The starting design was a 63-residue minibinder of three helices, modelled against a largely helical surface of a Toll/interleukin-1 receptor domain-containing protein from a Chloroflexota bacterium. All structures and binding effects described here were computed, and none was measured.

Target sequence: MQIFITYAPEDETLAASLAYDLRRMGADVWLGSDSASSNDAAAWALGVEDALNNSDMLLVIASPSALRESYIASDFRRFLTAGRPVMVATAATCPNMPELLRRRNPVDFSRGYTAAFHRLTTMMIDRATRSIIRSPLQAAITDDLIYRYQRFYNSGNFYSD

Starting binder: MSRRRRREREFYRLLYEFLRYLARRYGMDPDEFEDFFRSLYEVLRFFREDMYDFLRDALRRRR

Co-folded model of the target and the binder:
């Protein structure tokens, strides 16, 4: 699974933290500003376009700064048009968030990173498993698995082994 | 074989055992379970490091 994180420069700290933790989970993560791997603007632009086309999921970091960036709106629209999952995280209180982003049930990172991260991963797992469910029984088993996963991390009771 | 590949194979076994336990509790047909597991594994393997400790704990407490 490849995740593209689109974010404004002001939200770089949250974007880097999310990328680090998602990569530790086993996801391939492309940061939208990960242009440091290219010395050529044309090569960079091709790399970004390739990453956008090859990513299974978009993660939008929504903030007042992000809402002013046209490339974030473009990335969001691209994934919606392609029918690919879009997740939304908020770095700060974001008044006037567009309805399209609010409908994605934004995860609020302004009030505690660890709890917010596990809420995000739970939603990612839930969204990712919906496409393969073929029966009510499969749905019930999947829902039970996700419920137990969520409780394990929400309770803070887990082994470090 | 790398440590990453050994942990990926262990994730497969842990997920299989726990999902088989759930499938038995819910009365899922064994043939349907095998197809369902293959599909679910292809999705969940990308979250394996986050789920690894959860699955170990869940299997210990499944009684």
């Amino acid at each position: 699974m490849q995740i593209f994180i689109t974010y404004a420069p002001e939200d770089e700290t949250l974007a880097a933290s999310l990328a680090y933790d998602l990569r530790r989970m086993g996801a391939d993560v492309w940061l939208g500003s990960d242009s440091a791997s290219s010395n050529d603007a044309a090569a960079w632009a091709l790399g970004v376009e390739d990453a956008l086309n090859n990513s299974d999921m978009l993660l939008v970091i929504a903030s007042p700064s992000a809402l002013r960036e046209s490339y974030i709106a473009s990335d969001f629209r691209r994934f919606l048009t392609a029918g690919r999952p879009v997740m939304v995280a908020t770095a700060a209180t974001c008044p006037n968030m567009p309805e399209l982003l609010r409908r994605r049930n934004p995860v609020d990172f302004s009030r505690g990173y660890t709890a917010a991260f596990h809420r995000l991963t739970t939603m990612m797992i839930d969204r990712a498993t919906r496409s393969i469910i073929r029966s009510p029984l499969q749905a019930a088993i999947t829902d039970d698995l996700i419920y137990r996963y969520q409780r394990f991390y929400n309770s803070g009771n887990f082994y470090s082994d | 074989m790398s440590r990453r590949r050994r942990r990926e194979r262990e994730f497969y076994r842990l997920l299989y055992e726990f999902l088989r336990y759930l499938a038995r509790r819910y009365g899922m047909d064994p043939d349907e379970f095998e197809d369902f597991f293959r599909s679910l594994y292809e999705v969940l393997r990308f979250f394996r490091e986050d789920m690894y400790d959860f699955l170990r704990d869940a299997l210990r407490r499944r009684r």

The binder's first helix laid Phe18, Leu22 and Tyr26 along the target helix carrying Ile141, Asp144, Leu145 and Arg148. Its second helix covered the area around target Thr129 and Ile132. In the following loop, binder Phe46 and Phe47 reached the patch formed by target Met1, Met25, Met124 and Ile125, while the third helix set Phe54 against target Leu145, Arg148, Tyr149 and Phe152. Each variant was made by mutating the best binder so far, called the reference, and was compared with it.

L19I/L44V/F47V/R60V scored level with the reference and was set aside. In the binder, Ile19 settled against target Leu145, Val44 made only light contact and Val60 had no steady partner. The smaller Val47 kept target Met25 and Ile125 but lost Met1 and Met124. Binder Phe46 picked up target Ala27, Met124 and Ile125, which may have compensated.

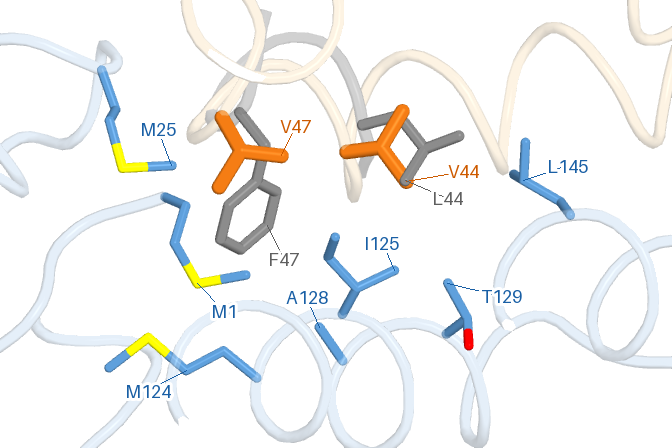
F47V and L44V near target Met25, Ile125 and Thr129, with old side chains in gray, new ones in orange and target residues in blue. Dashes in these pictures mark polar contacts in a single prediction; only those that persist from model to model count as bonds in the text.

A23R/F47L/F54Y/R56K came out behind in the prediction. Binder Tyr54 lost the contact that phenylalanine had made with target Leu145, perhaps because its hydroxyl shifted the ring, and Leu47 let go of target Met1 and Met124. Binder Arg23 only grazed target Ile141, and Lys56 lost a faint contact with target Asp161. No one mutation could be blamed.

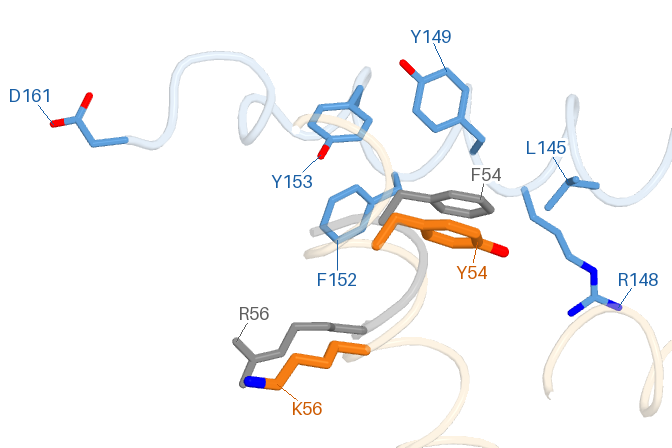
F54Y and R56K with target Leu145, Arg148, Tyr149, Phe152 and Asp161.

V43A increased predicted affinity and became the reference. Valine had rested on target Ala128 and Thr129, whereas alanine only brushed Ala128 and Ile132. Binder Leu44 now reached target Thr129, and Phe46 reached target Gly26 and Ala27, although some nearby contacts, including a backbone hydrogen bond to target Met25, disappeared. A smaller side chain may have let the second helix seat better, and alanine also favors helices more than valine does.

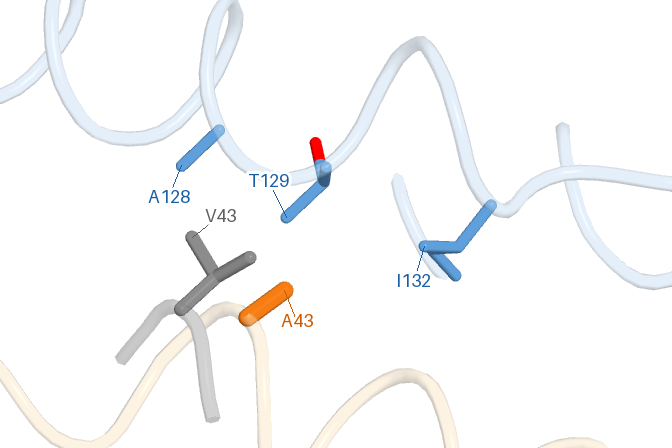
V43A beside target Ala128, Thr129 and Ile132.

F36L/S39Y/L40H/F54R scored far below the new reference. The variant could not be placed reliably, so only the old contacts offered clues. Binder positions 36, 39 and 40 had all touched target Ile132, and Phe54 had lain against target Leu145 and Arg148. Reshaping the first patch while bringing a positive charge to the second plausibly disrupted both.

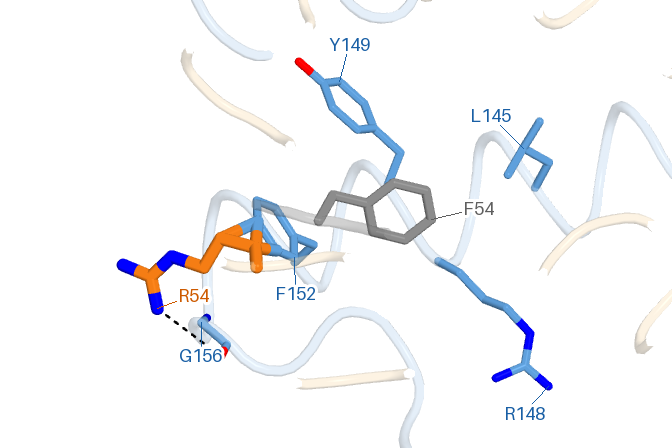
F54R with target Leu145, Arg148, Tyr149 and Phe152.

L40M left predicted affinity about the same and was not kept. Methionine met target Thr129 and Ile132 just as leucine had, suggesting that this second-helix site accepted either nonpolar side chain.

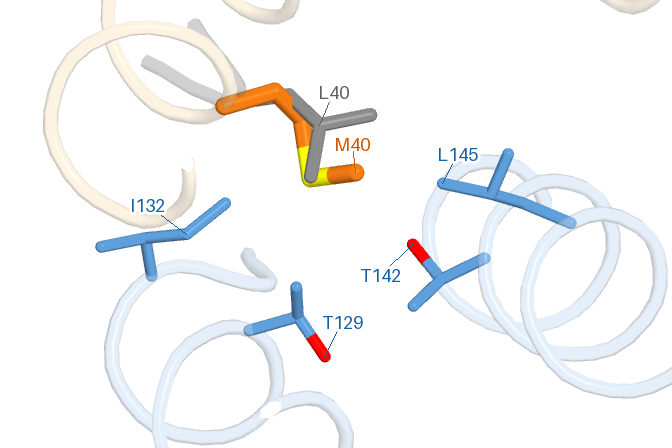
L40M among target Thr129, Ile132, Thr142 and Leu145.

E32D/F36L/F46Y/D57P was expected to hurt badly, and it yielded no trustworthy placement. In the reference, binder Glu32 had hydrogen-bonded to target Ser135 and Gln138, Phe36 had covered target Ile132 and Ile141, Phe46 had lain by target Met1, and Asp57 had touched target Phe152. Proline may have distorted the third helix. F36L was common to both variants that could not be placed, which made it a suspect, but it was never tested alone.

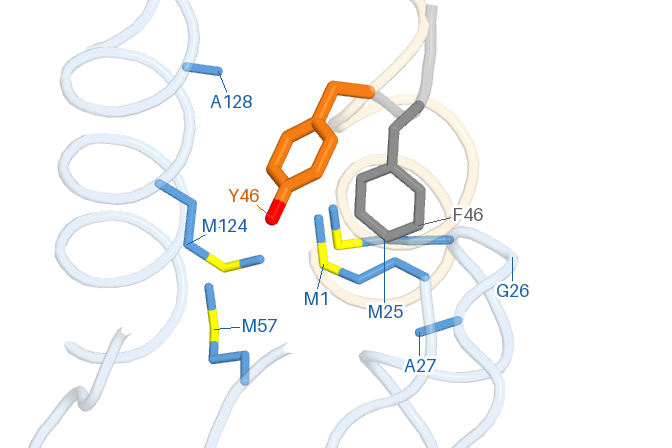
F46Y, laid onto the earlier design's pose, near target Met1, Met25, Gly26 and Ala27.

With R25K/M28L/R38E/M51L, predicted affinity decreased. Binder Lys25 formed a salt bridge with target Asp144 but stayed near the like charge of target Arg148. The binder's loop residue Leu28 held target Leu137 and Ile141 while losing Gln138. Binder Leu51 kept methionine's partners, and position 38 had no stable contact before or after. These modest changes did not explain the decline.

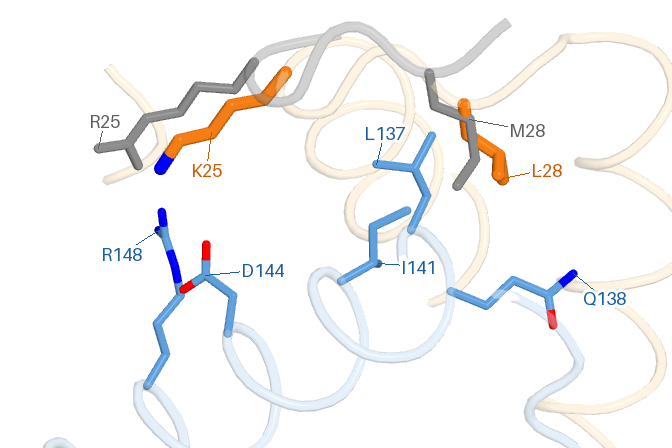
M28L and R25K with target Leu137, Gln138, Ile141, Asp144 and Arg148.

R25Q/S39E/F46Y/F47N fell far behind in the prediction. Binder Gln25 removed a likely repulsion from target Arg148, and Glu39 gained a salt bridge to target Arg134. The loop, however, lost much of its hold: Tyr46 retained only target Met1, and Asn47 only target Ile125. Putting more polar side chains on this hydrophobic patch probably outweighed any electrostatic gain.

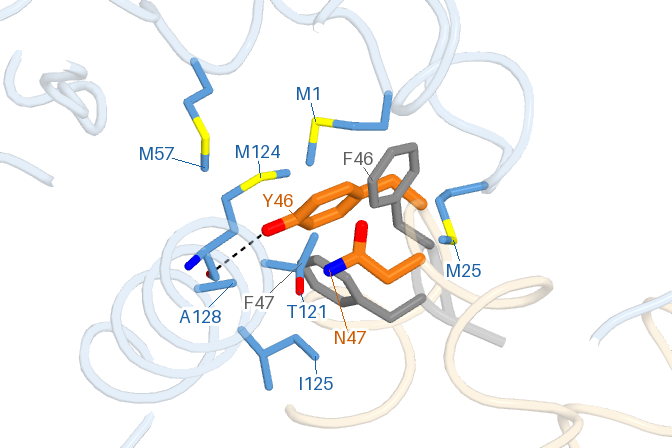
F46Y and F47N facing target Met1, Met25, Met124, Ile125 and Ala128.

F47Q scored below the reference. Glutamine stayed against target Met25 and Ile125 and hydrogen-bonded to the backbone of Thr121 and Ile125, but gave up the ring's contacts with target Met124 and Ala128. This single mutation suggested that position 47 preferred a nonpolar group. An amide must shed water to enter such a site, and new hydrogen bonds may not repay that cost.

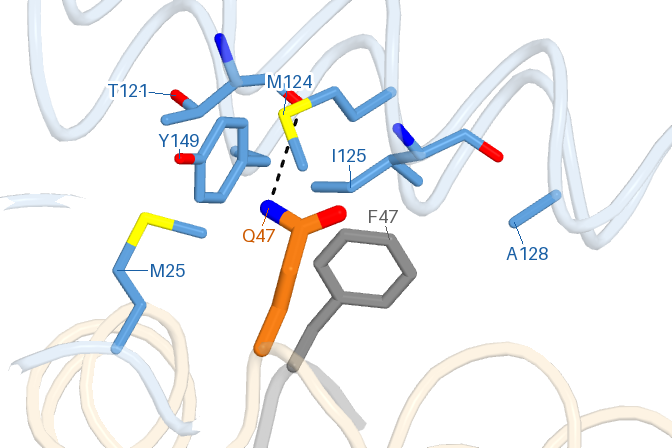
F47Q among target Met25, Thr121, Met124, Ile125 and Ala128.

M28L/S39E/F47L/D50G came out ahead in the prediction and became the reference, with V43A retained. Binder Glu39 kept target Ile132 and added a salt bridge to Arg134, while Leu47 offered a nonpolar surface to target Met25, Thr121 and Ile125. Gly50 lost aspartate's contacts with target Tyr149 but preserved a backbone hydrogen bond to Tyr153. Binder Leu28 and Glu32 released target Gln138 as binder Phe33 moved onto it. M28L, S39E and F47L had each appeared in a losing variant, so the credit could go only to the combination.

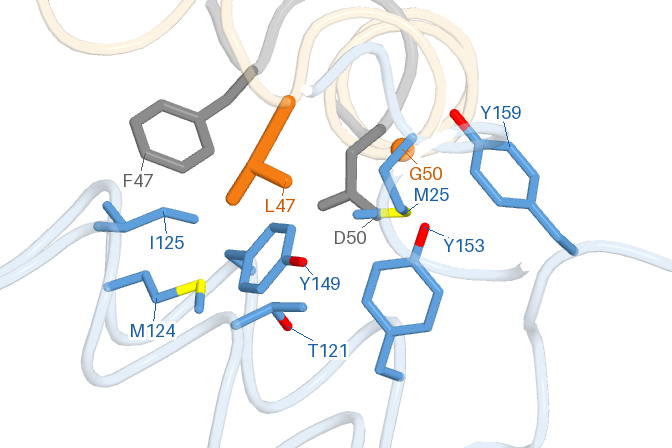
F47L and D50G with target Met25, Thr121, Ile125, Tyr149 and Tyr153.

Predicted affinity dropped sharply with L15Y/A23V/R25D/R62W. In the current reference, binder Arg25 formed a salt bridge with target Asp144; aspartate lost it and may have been repelled. The bulkier Val23 pressed on target Ile141, while binder Leu22 lost target Ile141 and Leu145. Binder Tyr15 and Trp62 made only glancing contacts. Together, the mutations seemed to unseat the first helix.

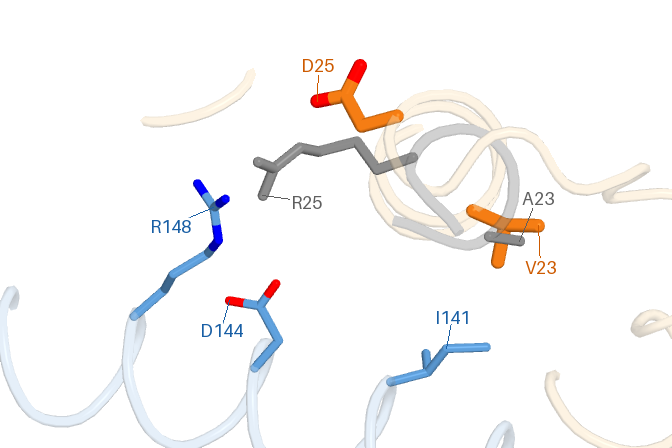
R25D and A23V opposite target Ile141, Asp144 and Arg148.

F46P was expected to hurt binding. Proline preserved the loop's backbone hydrogen bond with target Ala27 and its contact with Met1, but no longer reached target Met124 or Ala128. The broad aromatic ring therefore appeared to supply packing that the backbone could not replace.

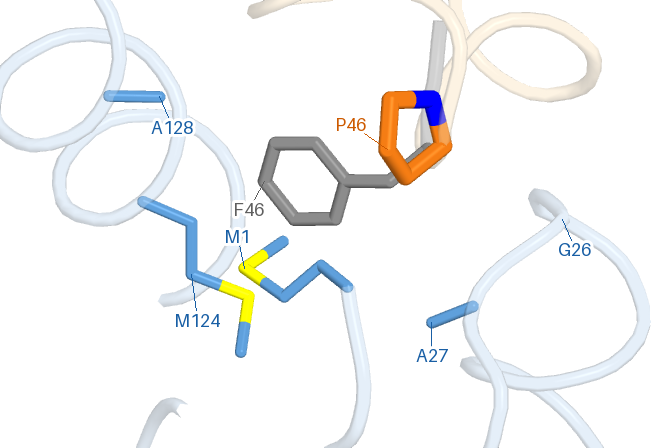
F46P beside target Met1, Ala27, Met124 and Ala128.

R61E made no appreciable difference to the prediction and was dropped. Neither side chain at this position, near the end of the third helix, engaged the target consistently, which probably explained why reversing the charge mattered little.

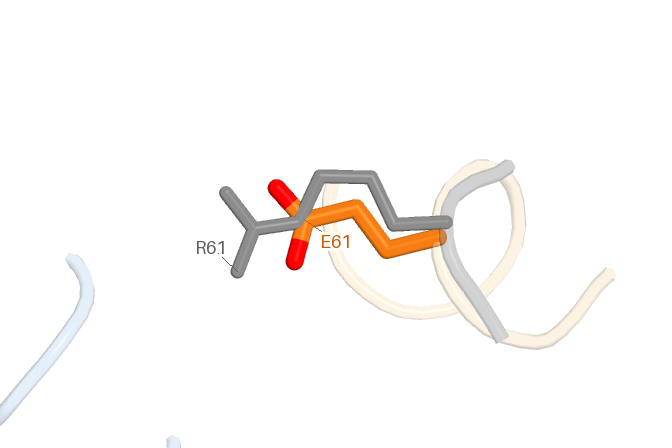
R61E on the binder, with no target residue close enough to draw.

R9E also scored on a par with the reference, which stayed in place. This first-helix position lay outside the interface with either residue, so the new negative charge had no evident partner on the target.

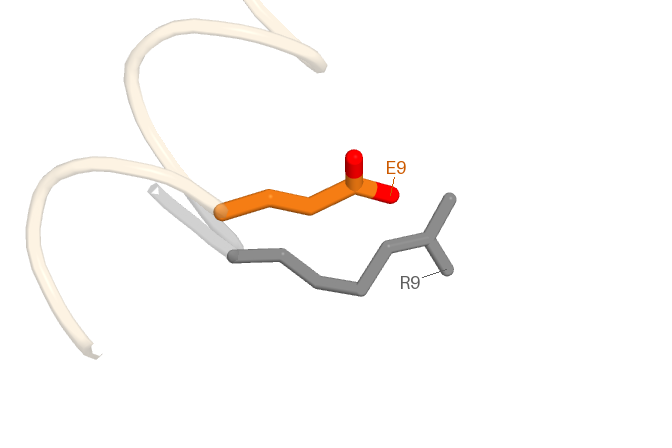
R9E on the binder, too far from the target for any of its residues to appear.

L15I/F18Y/Y26F/L44V came out even in the prediction and was not adopted. Binder Tyr18 kept the ring's contacts with target Leu145 and Arg148 and added a hydrogen bond to the latter. Phe26 lost its hydrogen bond to target Asp144 but gained Ala140 and Ile141. Binder Val44 loosened from target Ile125 and Thr129, and Ile15 lost a faint contact with target Leu145. Small gains and losses may have cancelled.

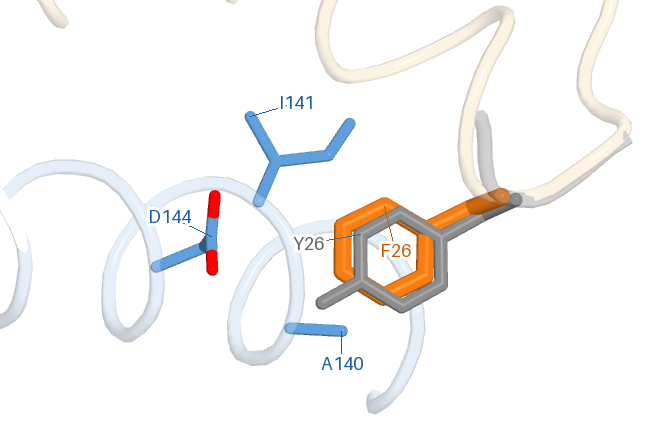
Y26F next to target Ala140, Ile141 and Asp144.

Y26Q was expected neither to help nor to hurt, and the reference stood. Tyrosine had leaned on target Asp144 and hydrogen-bonded to it, whereas glutamine merely skimmed target Ala140 and Asp144. A contact that looked useful in the model was thus apparently dispensable.

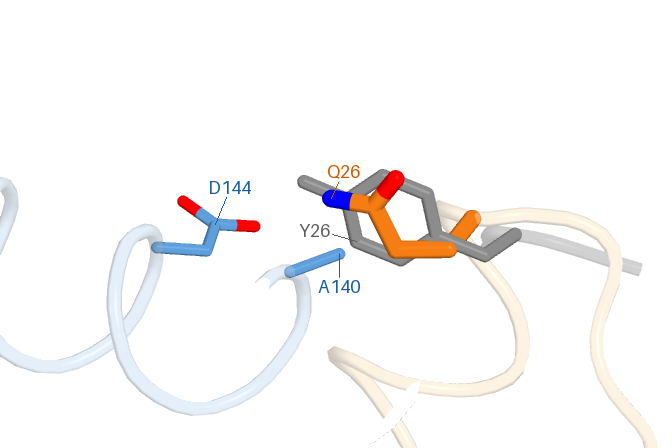
Y26Q near target Ala140 and Asp144.

Predicted affinity held steady with M51L, which was not carried forward. Leucine took over methionine's contact with target Tyr149 from the third helix. This made M51L a less likely cause of the earlier decline with R25K/M28L/R38E/M51L, though the reference had since changed.

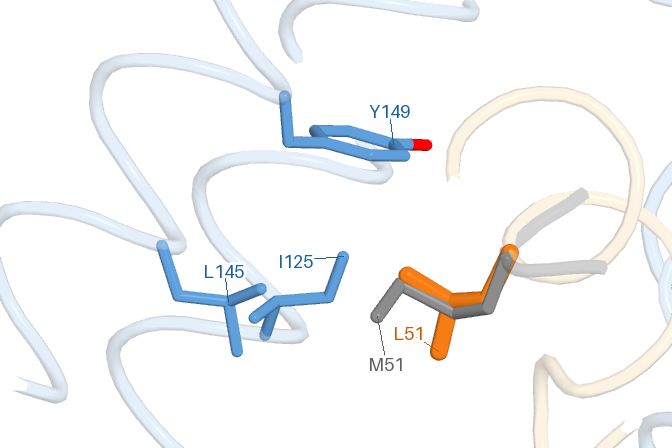
M51L with target Ile125, Leu145 and Tyr149.

F18M/D53E/D57N/R62E scored far below the reference. Binder Met18 kept target Arg148 but lost Leu145. On the third helix, Glu53 drew back from target Phe152, Asn57 stayed against it, and Glu62 had no regular partner. Losing the aromatic ring over target Leu145 was a plausible cause, although the mutations were not separated.

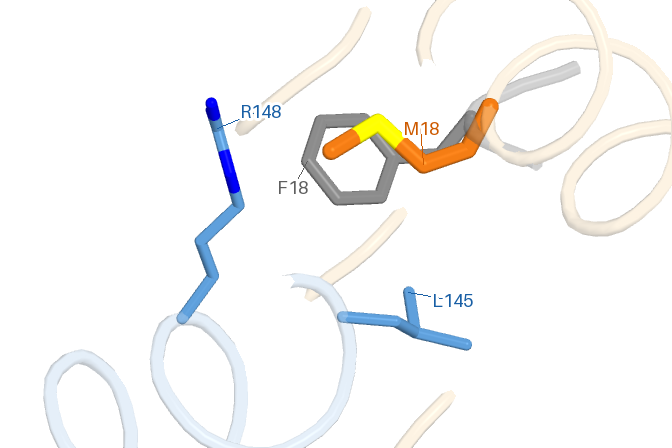
F18M against target Leu145 and Arg148.

L40F tied with the reference in the prediction and was not kept. The ring retained target Thr129 and Ile132 and extended to Thr142 and Leu145. Elsewhere, binder Glu32 regained hydrogen bonds while Phe33 lost target Leu137 and Gln138. The site seemed to have room for a larger hydrophobic residue without rewarding it.

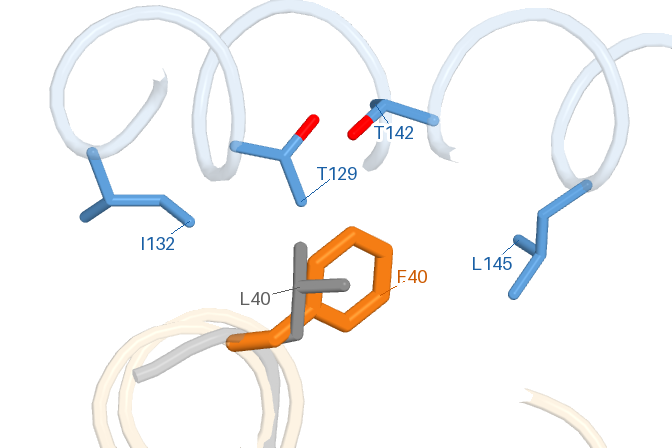
L40F among target Thr129, Ile132, Thr142 and Leu145.

The best design overall carried M28L/S39E/V43A/F47L/D50G. It scored far above the starting design, and its interface was predicted with confidence.

Final binder: MSRRRRREREFYRLLYEFLRYLARRYGLDPDEFEDFFRELYEALRFLREGMYDFLRDALRRRR

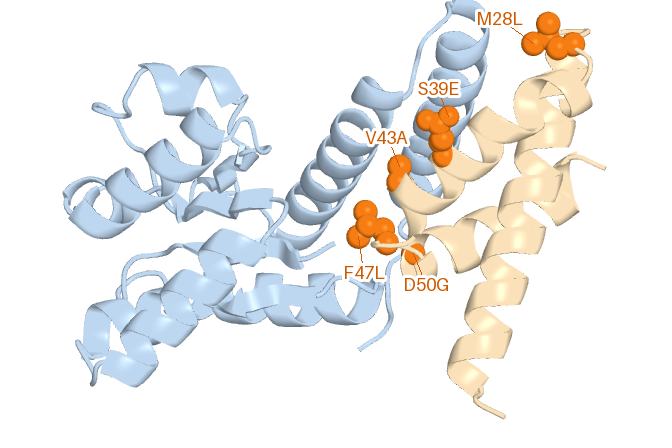
The whole final complex, with the target in pale blue, the binder in pale orange and side chains that differ from the start as orange spheres.

For this target, the predictions favored a broad hydrophobic face with complementary charges at its edge. On the binder, Phe18, Leu22 and Phe54 covered the region around target Leu145 and Arg148, while Leu28, Phe33, Phe36, Leu40 and Leu44 spanned the surface from target Ile141 to Ile125. Keeping aromatic rings at binder positions 18, 36 and 54 looked prudent, though that evidence came only from combined mutations. Single mutations argued more directly for a small alanine at 43, phenylalanine at 46 and a nonpolar residue at 47, and showed that 40 accepted leucine, methionine or phenylalanine. The best model also paired binder Arg25 with target Asp144 and binder Glu39 with target Arg134, and held the loop and the start of the third helix through backbone hydrogen bonds to target Met25, Ala27 and Tyr153.

The predictions disfavored polar amides at binder position 47 and proline at 46, and, less certainly, an acid at 25, leucine at 36, arginine at 54 or proline within the third helix. They tolerated the changes tried at 9, 26, 51 and 61. Added hydrogen bonds or salt bridges were not enough when the binder's loop lost its nonpolar fit against target Met25, Met124 and Ile125.